# A minibinder for the MATH domain of At3g58340

Our target was the MATH domain of the Arabidopsis thaliana MATH domain and coiled-coil domain-containing protein At3g58340.

Target sequence: DKKFCWEIKNFSSLNSERCHSVPVVIGDCKWRLVAFPKGYKADYLSLYLEVADFKSLPSGWRRYVKFRACIVNQLSQELSVQQETQRWFDQNAPGWGFENMLLLTELNAKDGGFLVNGQVMIVAEV

Starting binder: MSKREKLLISLFRRAWNRILRKNGNKPFSPEQLIEIRRNLRFLAYAELDDLGELTDEVKEEIEEILEEFLKKEVKKQQ

Every structure and binding effect I describe was computed, and none was measured.

## Around target Y40 and E17

In step 1, introducing K22Y, Y45V, T55N and D56N into the binder kept its predicted affinity about level. Y22 gave up lysine's salt bridge to target D90, while the smaller V45 still lay against target F36 and Y40. N55 only grazed target E17, and N56 removed a negative charge beside it. Gains and losses may have cancelled. The starting design remained the parent, the best so far, on which the next mutations were made.

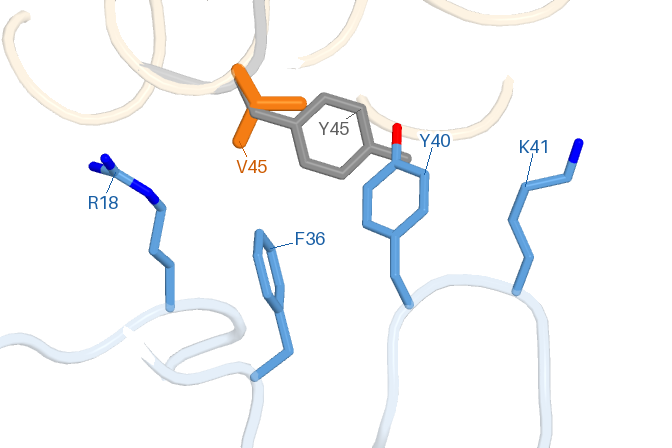
Y45V near target F36 and Y40, with the old side chain in gray, the new one in orange and target residues in blue. Only one of the repeated predictions is pictured each time, with dashes for its possible hydrogen bonds; some don't hold up in repeat predictions, and the text doesn't count them.

Step 2 was mutant D56T; predicted binding was enhanced. On binder helix 3, aspartate had sat close to the similarly charged target E17. Threonine hydrogen-bonded to that residue instead, plausibly turning repulsion into attraction. This design became the parent.

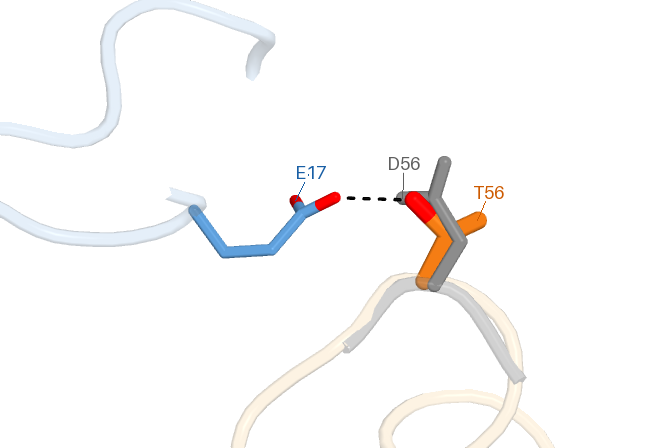
D56T beside target E17.

## The target's N92 loop and the binder's central helix

Step 3 combined R18S, A46S, T56D and E63D, which, from what the model said, likely diminished binding greatly. The binder shifted. Its S18 kept a hydrogen bond to target N92 but lost Q91, S46 left target F54, and D63 made little contact. D56 restored the like charge near target E17, a reasonable suspect, though not isolated here.

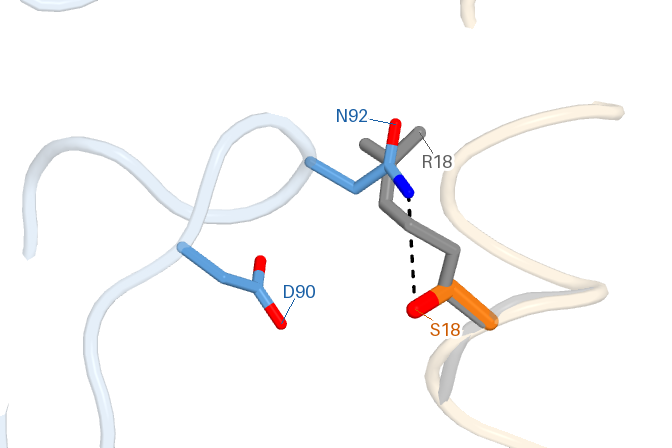
R18S near target D90 and N92, with the old binder laid onto the new pose.

In step 4, the complex with the binder bearing E5R, R18S, F42Y and Y45W was predicted to be far looser than the parent's. Binder R5 had no stable partner, and S18 again lost target Q91. On helix 2, Y42 added a hydrogen bond to target E50 and W45 reached target Y48, but binder R41 came away from target Y40 and K41. Perhaps the larger rings disturbed their neighbors.

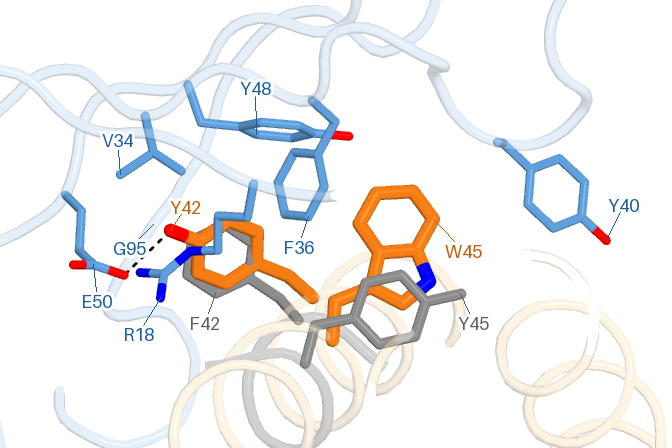
F42Y and Y45W among target F36, Y40, Y48 and E50.

Step 5, A46V alone, was a large loss for computed binding. Alanine had rested against target F54, whereas valine merely brushed target R18, and binder I19 lost target N92. I would infer that a branched side chain fitted poorly in this pose.

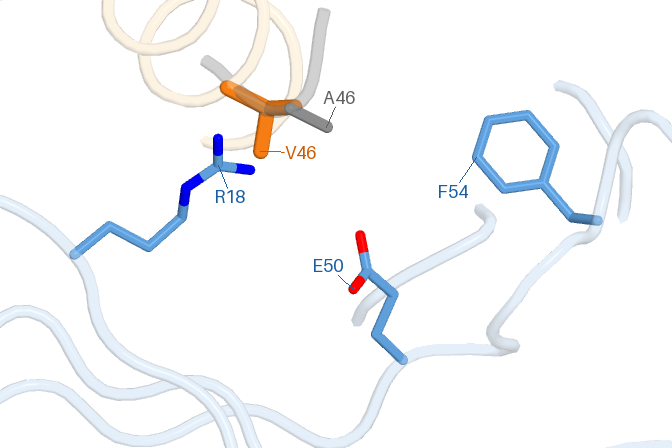
A46V near target R18, E50 and F54.

In step 6, the modelled grip of the S10D, K22Q, A46S and K75A variant loosened. Binder positions 10 and 75 had no lasting contacts. Q22 gave up the salt bridge to target D90, while binder S46 and L43 both drew away from target F54. Either loss could have contributed, and the D56T design remained the parent.

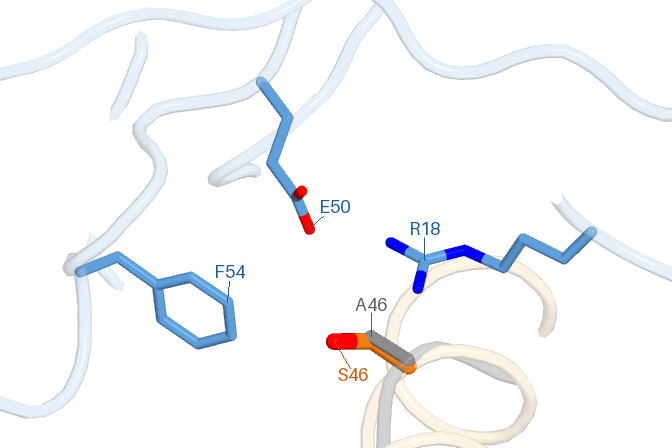
A46S near target R18, E50 and F54.

In step 7, introducing R18S, R38N, A46V and E63D raised the predicted affinity, giving us a new parent. The binder settled into a different pose. Its S18 hydrogen-bonded to target D90, where arginine had bonded to N92. N38 met target E99, V46 traded target F54 for target R18, and D63 skimmed target Y40. Binder I19 and K22 now leaned on target W96 and W88, respectively.

Notice that A46V had been costly alone. Its effect apparently depended on its companions and the pose, and we cannot credit any single mutation.

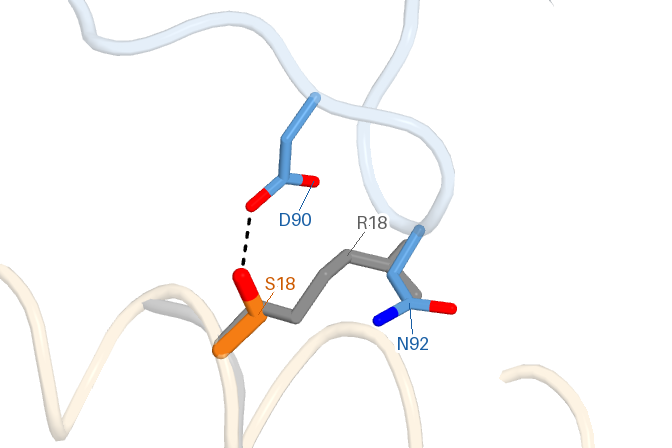
R18S beside target D90 and N92, with the old binder superimposed on the new pose.

## The charged flanks at target D90, E17 and E99

Step 8 gave us mutant K22Q; computed binding was roughly preserved. Glutamine stayed against target W88 and replaced the salt bridge to D90 with a hydrogen bond, suggesting that a neutral polar partner could serve here. The parent kept its lysine.

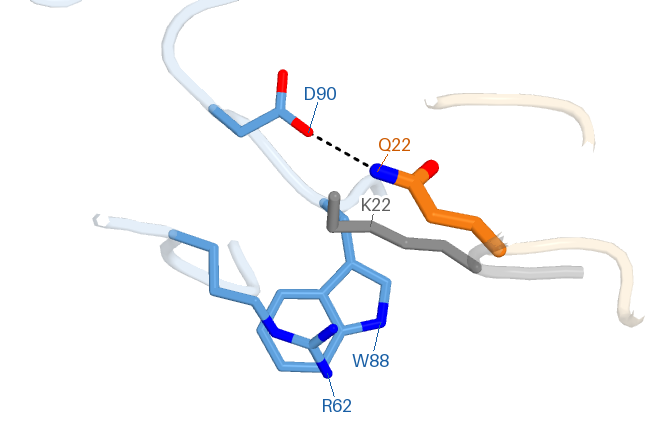
K22Q among target R62, W88 and D90.

Step 9 was T56D, which, according to the model, likely had little effect on binding. In this pose neither residue had a stable contact with the target, which may explain why a position that mattered in step 2 no longer did. T56 stayed.

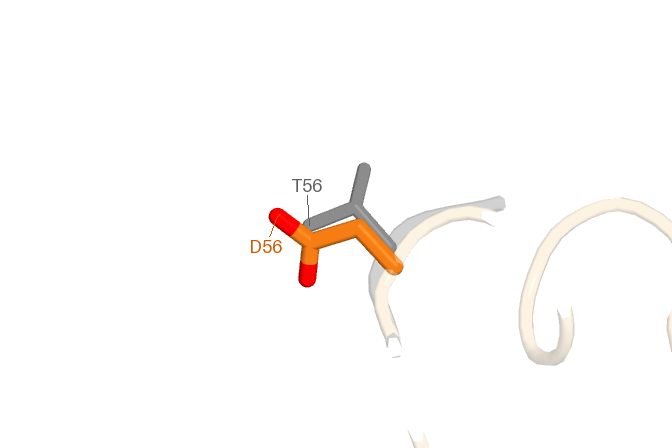
T56D, with no target residue near enough to be drawn.

In step 10, the binder bearing R14L, K22V, Q32Y and L54Y formed a much looser predicted complex. L14 nearly lost target N92, and V22 kept target W88 but could not pair with D90. The tyrosines offered little in return: Y32 grazed target R87, and Y54 lay against target E17 as leucine had. Binder D50 also lost its salt bridge to target R18, so weaker charge pairing may have contributed.

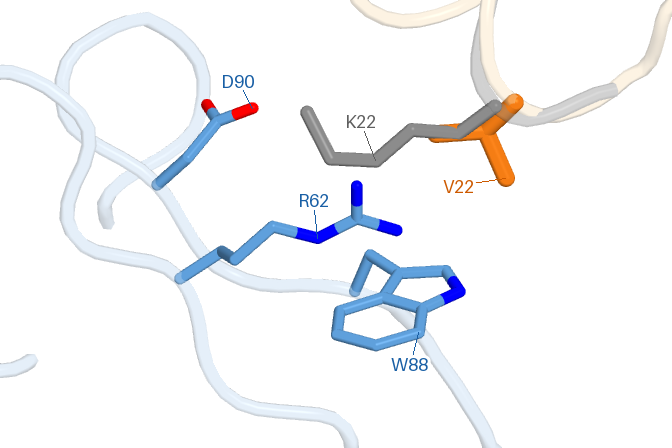
K22V among target R62, W88 and D90.

Step 11, with S18N, K22D, N38M and R41D, was a large loss for modelled binding. The pose moved, N18 went from target D90 to N92, and M38 spread across target Y40, Y48 and E99. Binder D22 paired with target R62 but faced the negative D90, while D41 lost the salt bridge to target E99 and approached target E17. The charge reversals seemed the likeliest cause.

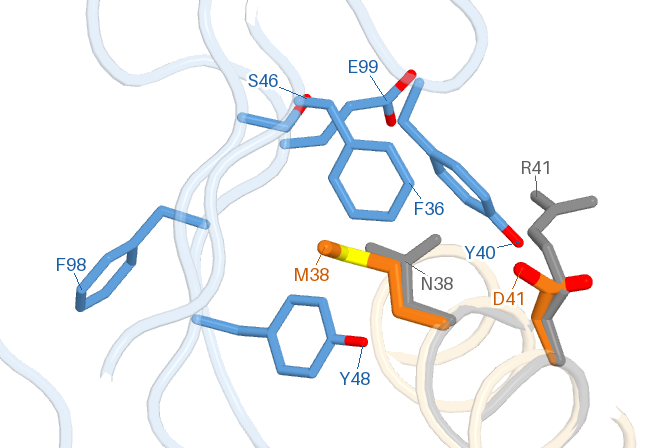
N38M and R41D near target Y40, Y48 and E99, with the old binder laid onto the new pose.

In step 12, the predicted grip of the K22V, R41K, D50E and D63W variant loosened. K41 and E50 on the binder preserved the salt bridges to target E99 and R18, respectively, and W63 made only glancing contact. V22 again left target D90 without its salt bridge, a plausible cost, though valine was never tried alone.

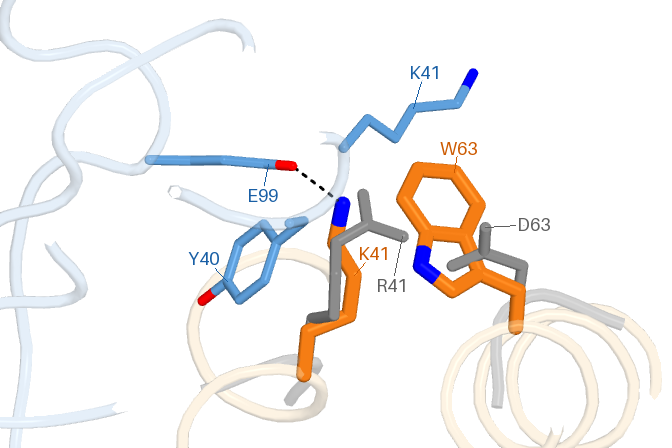
R41K and D63W near target Y40, K41 and E99.

## From the target's N92 loop to its strands

In step 13, introducing S18R, N39F, L43T and D49Q sharply lowered the predicted affinity. In the parent, S18 had hydrogen-bonded to target D90, N39 to the backbone of target G95, L43 had covered target P94, and D49 had paired with target R18. The variant could not be placed reliably on the target, so its contacts could not explain the result.

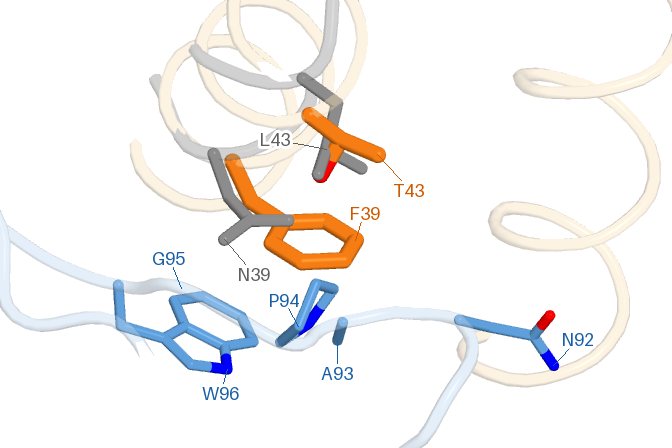
N39F and L43T beside the target stretch from N92 to W96.

Step 14 was mutant S18T; modelled binding was greatly diminished. Threonine pressed against target D90 and hydrogen-bonded to N92 instead, while binder K22 lost its own salt bridge to D90. An extra methyl group was apparently enough to upset this polar arrangement.

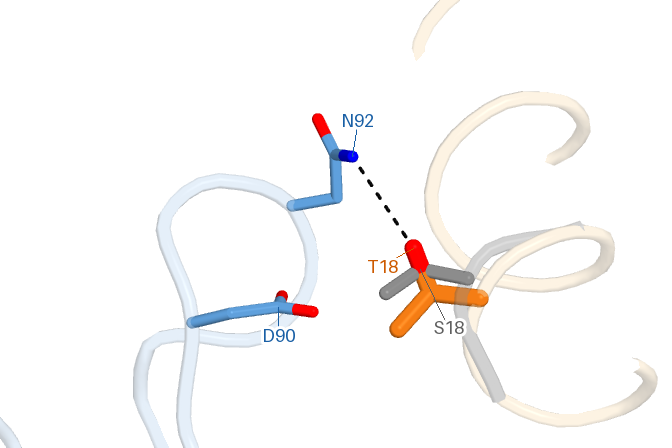
S18T beside target D90 and N92.

Step 15 combined E35D, F42Y, Y45W and D50E, which, by the model's account, likely weakened binding severely. The shorter D35 retained target R87 but lost the hydrogen bond to T85. Y42 bonded to target E50, W45 reached target G39, and binder E50 added a salt bridge to target K55. Yet binder S18 lost its bond to target D90, and I19 left target W96. The local additions may have come at the expense of helix 1.

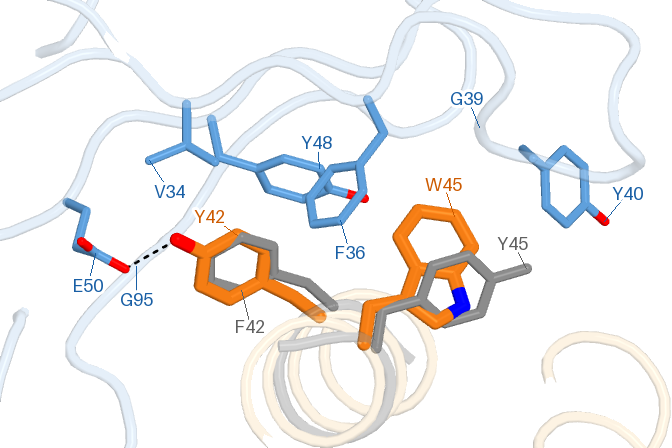
F42Y and Y45W among target F36, G39, Y40, Y48 and E50.

In step 16, the complex with R14Y, F42Y, L54K and D63E was computed to be far looser than the parent's. Y14 and K54 scarcely reached target N92 and E17, which the old residues had contacted. E63 hydrogen-bonded to target Y40 and Y42 to target E50, but helix 1 again lost contacts with target D90 and W96. Every variant containing F42Y had fared much worse, which cast suspicion on the hydroxyl without isolating it.

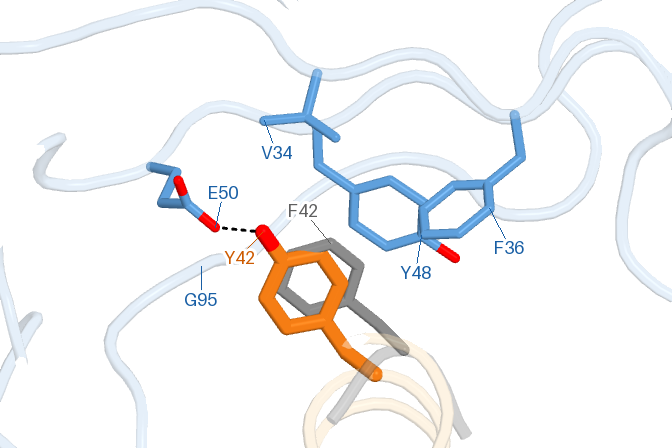
F42Y among target V34, F36, Y48, E50 and G95.

Step 17, L43F, was a slight gain for predicted binding, and it was kept. Leucine had contacted target P94, whereas the ring extended across A93, P94 and G95. Binder N39 also gained a hydrogen bond to the backbone of target G97. A broad, flat side chain probably suited this run of small residues.

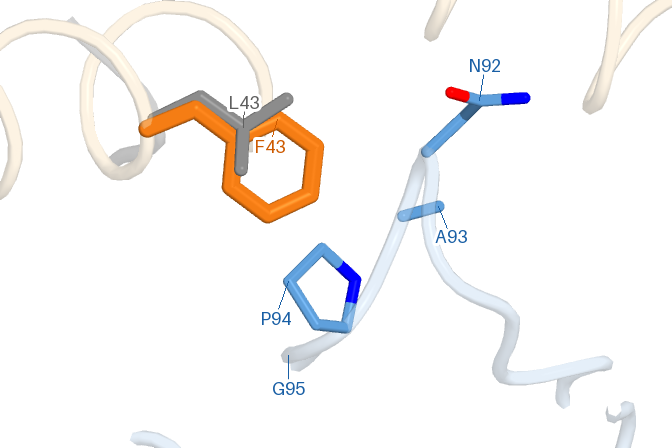
L43F beside target N92, A93, P94 and G95.

## The interface as a whole

The best design came from step 17 and carried R18S, R38N, L43F, A46V, D56T and E63D. Its predicted binding was far better than the starting design's, and its interface was modelled with confidence.

Final binder: MSKREKLLISLFRRAWNSILRKNGNKPFSPEQLIEIRNNLRFFAYVELDDLGELTTEVKEEIDEILEEFLKKEVKKQQ

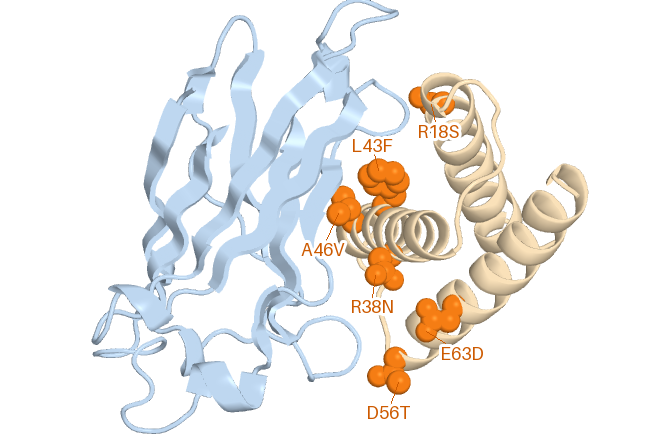
The whole final complex, with the target in pale blue, the binder in pale orange and side chains that differ from the start as orange spheres.

So what did this target want? At the center, the predictions favored an aromatic face on binder helix 2: F42 against target F36, Y48 and G95, F43 over target A93 to G95, and Y45 against target F36 and Y40, although valine at 45 was tolerated in one combination. Beside them, binder N39 supplied an amide for the target's backbone.

Around that center, they favored complementary charges, with binder E35 facing target R87, R41 facing target E99, D49 and D50 facing target R18, and K59 facing target E17. On helix 1, they preferred a small serine at 18 and lysine or glutamine at 22 to engage target D90, with the nonpolar I19 against target W96.

They disfavored threonine at binder position 18 and, less certainly because the mutations came in groups, acids at 22 and 41, valine at 22, and larger rings at 42 and 45. Preferences at 46 and 56 appeared to depend on the pose, so I would judge any new contact by what happens to the rest of the predicted interface.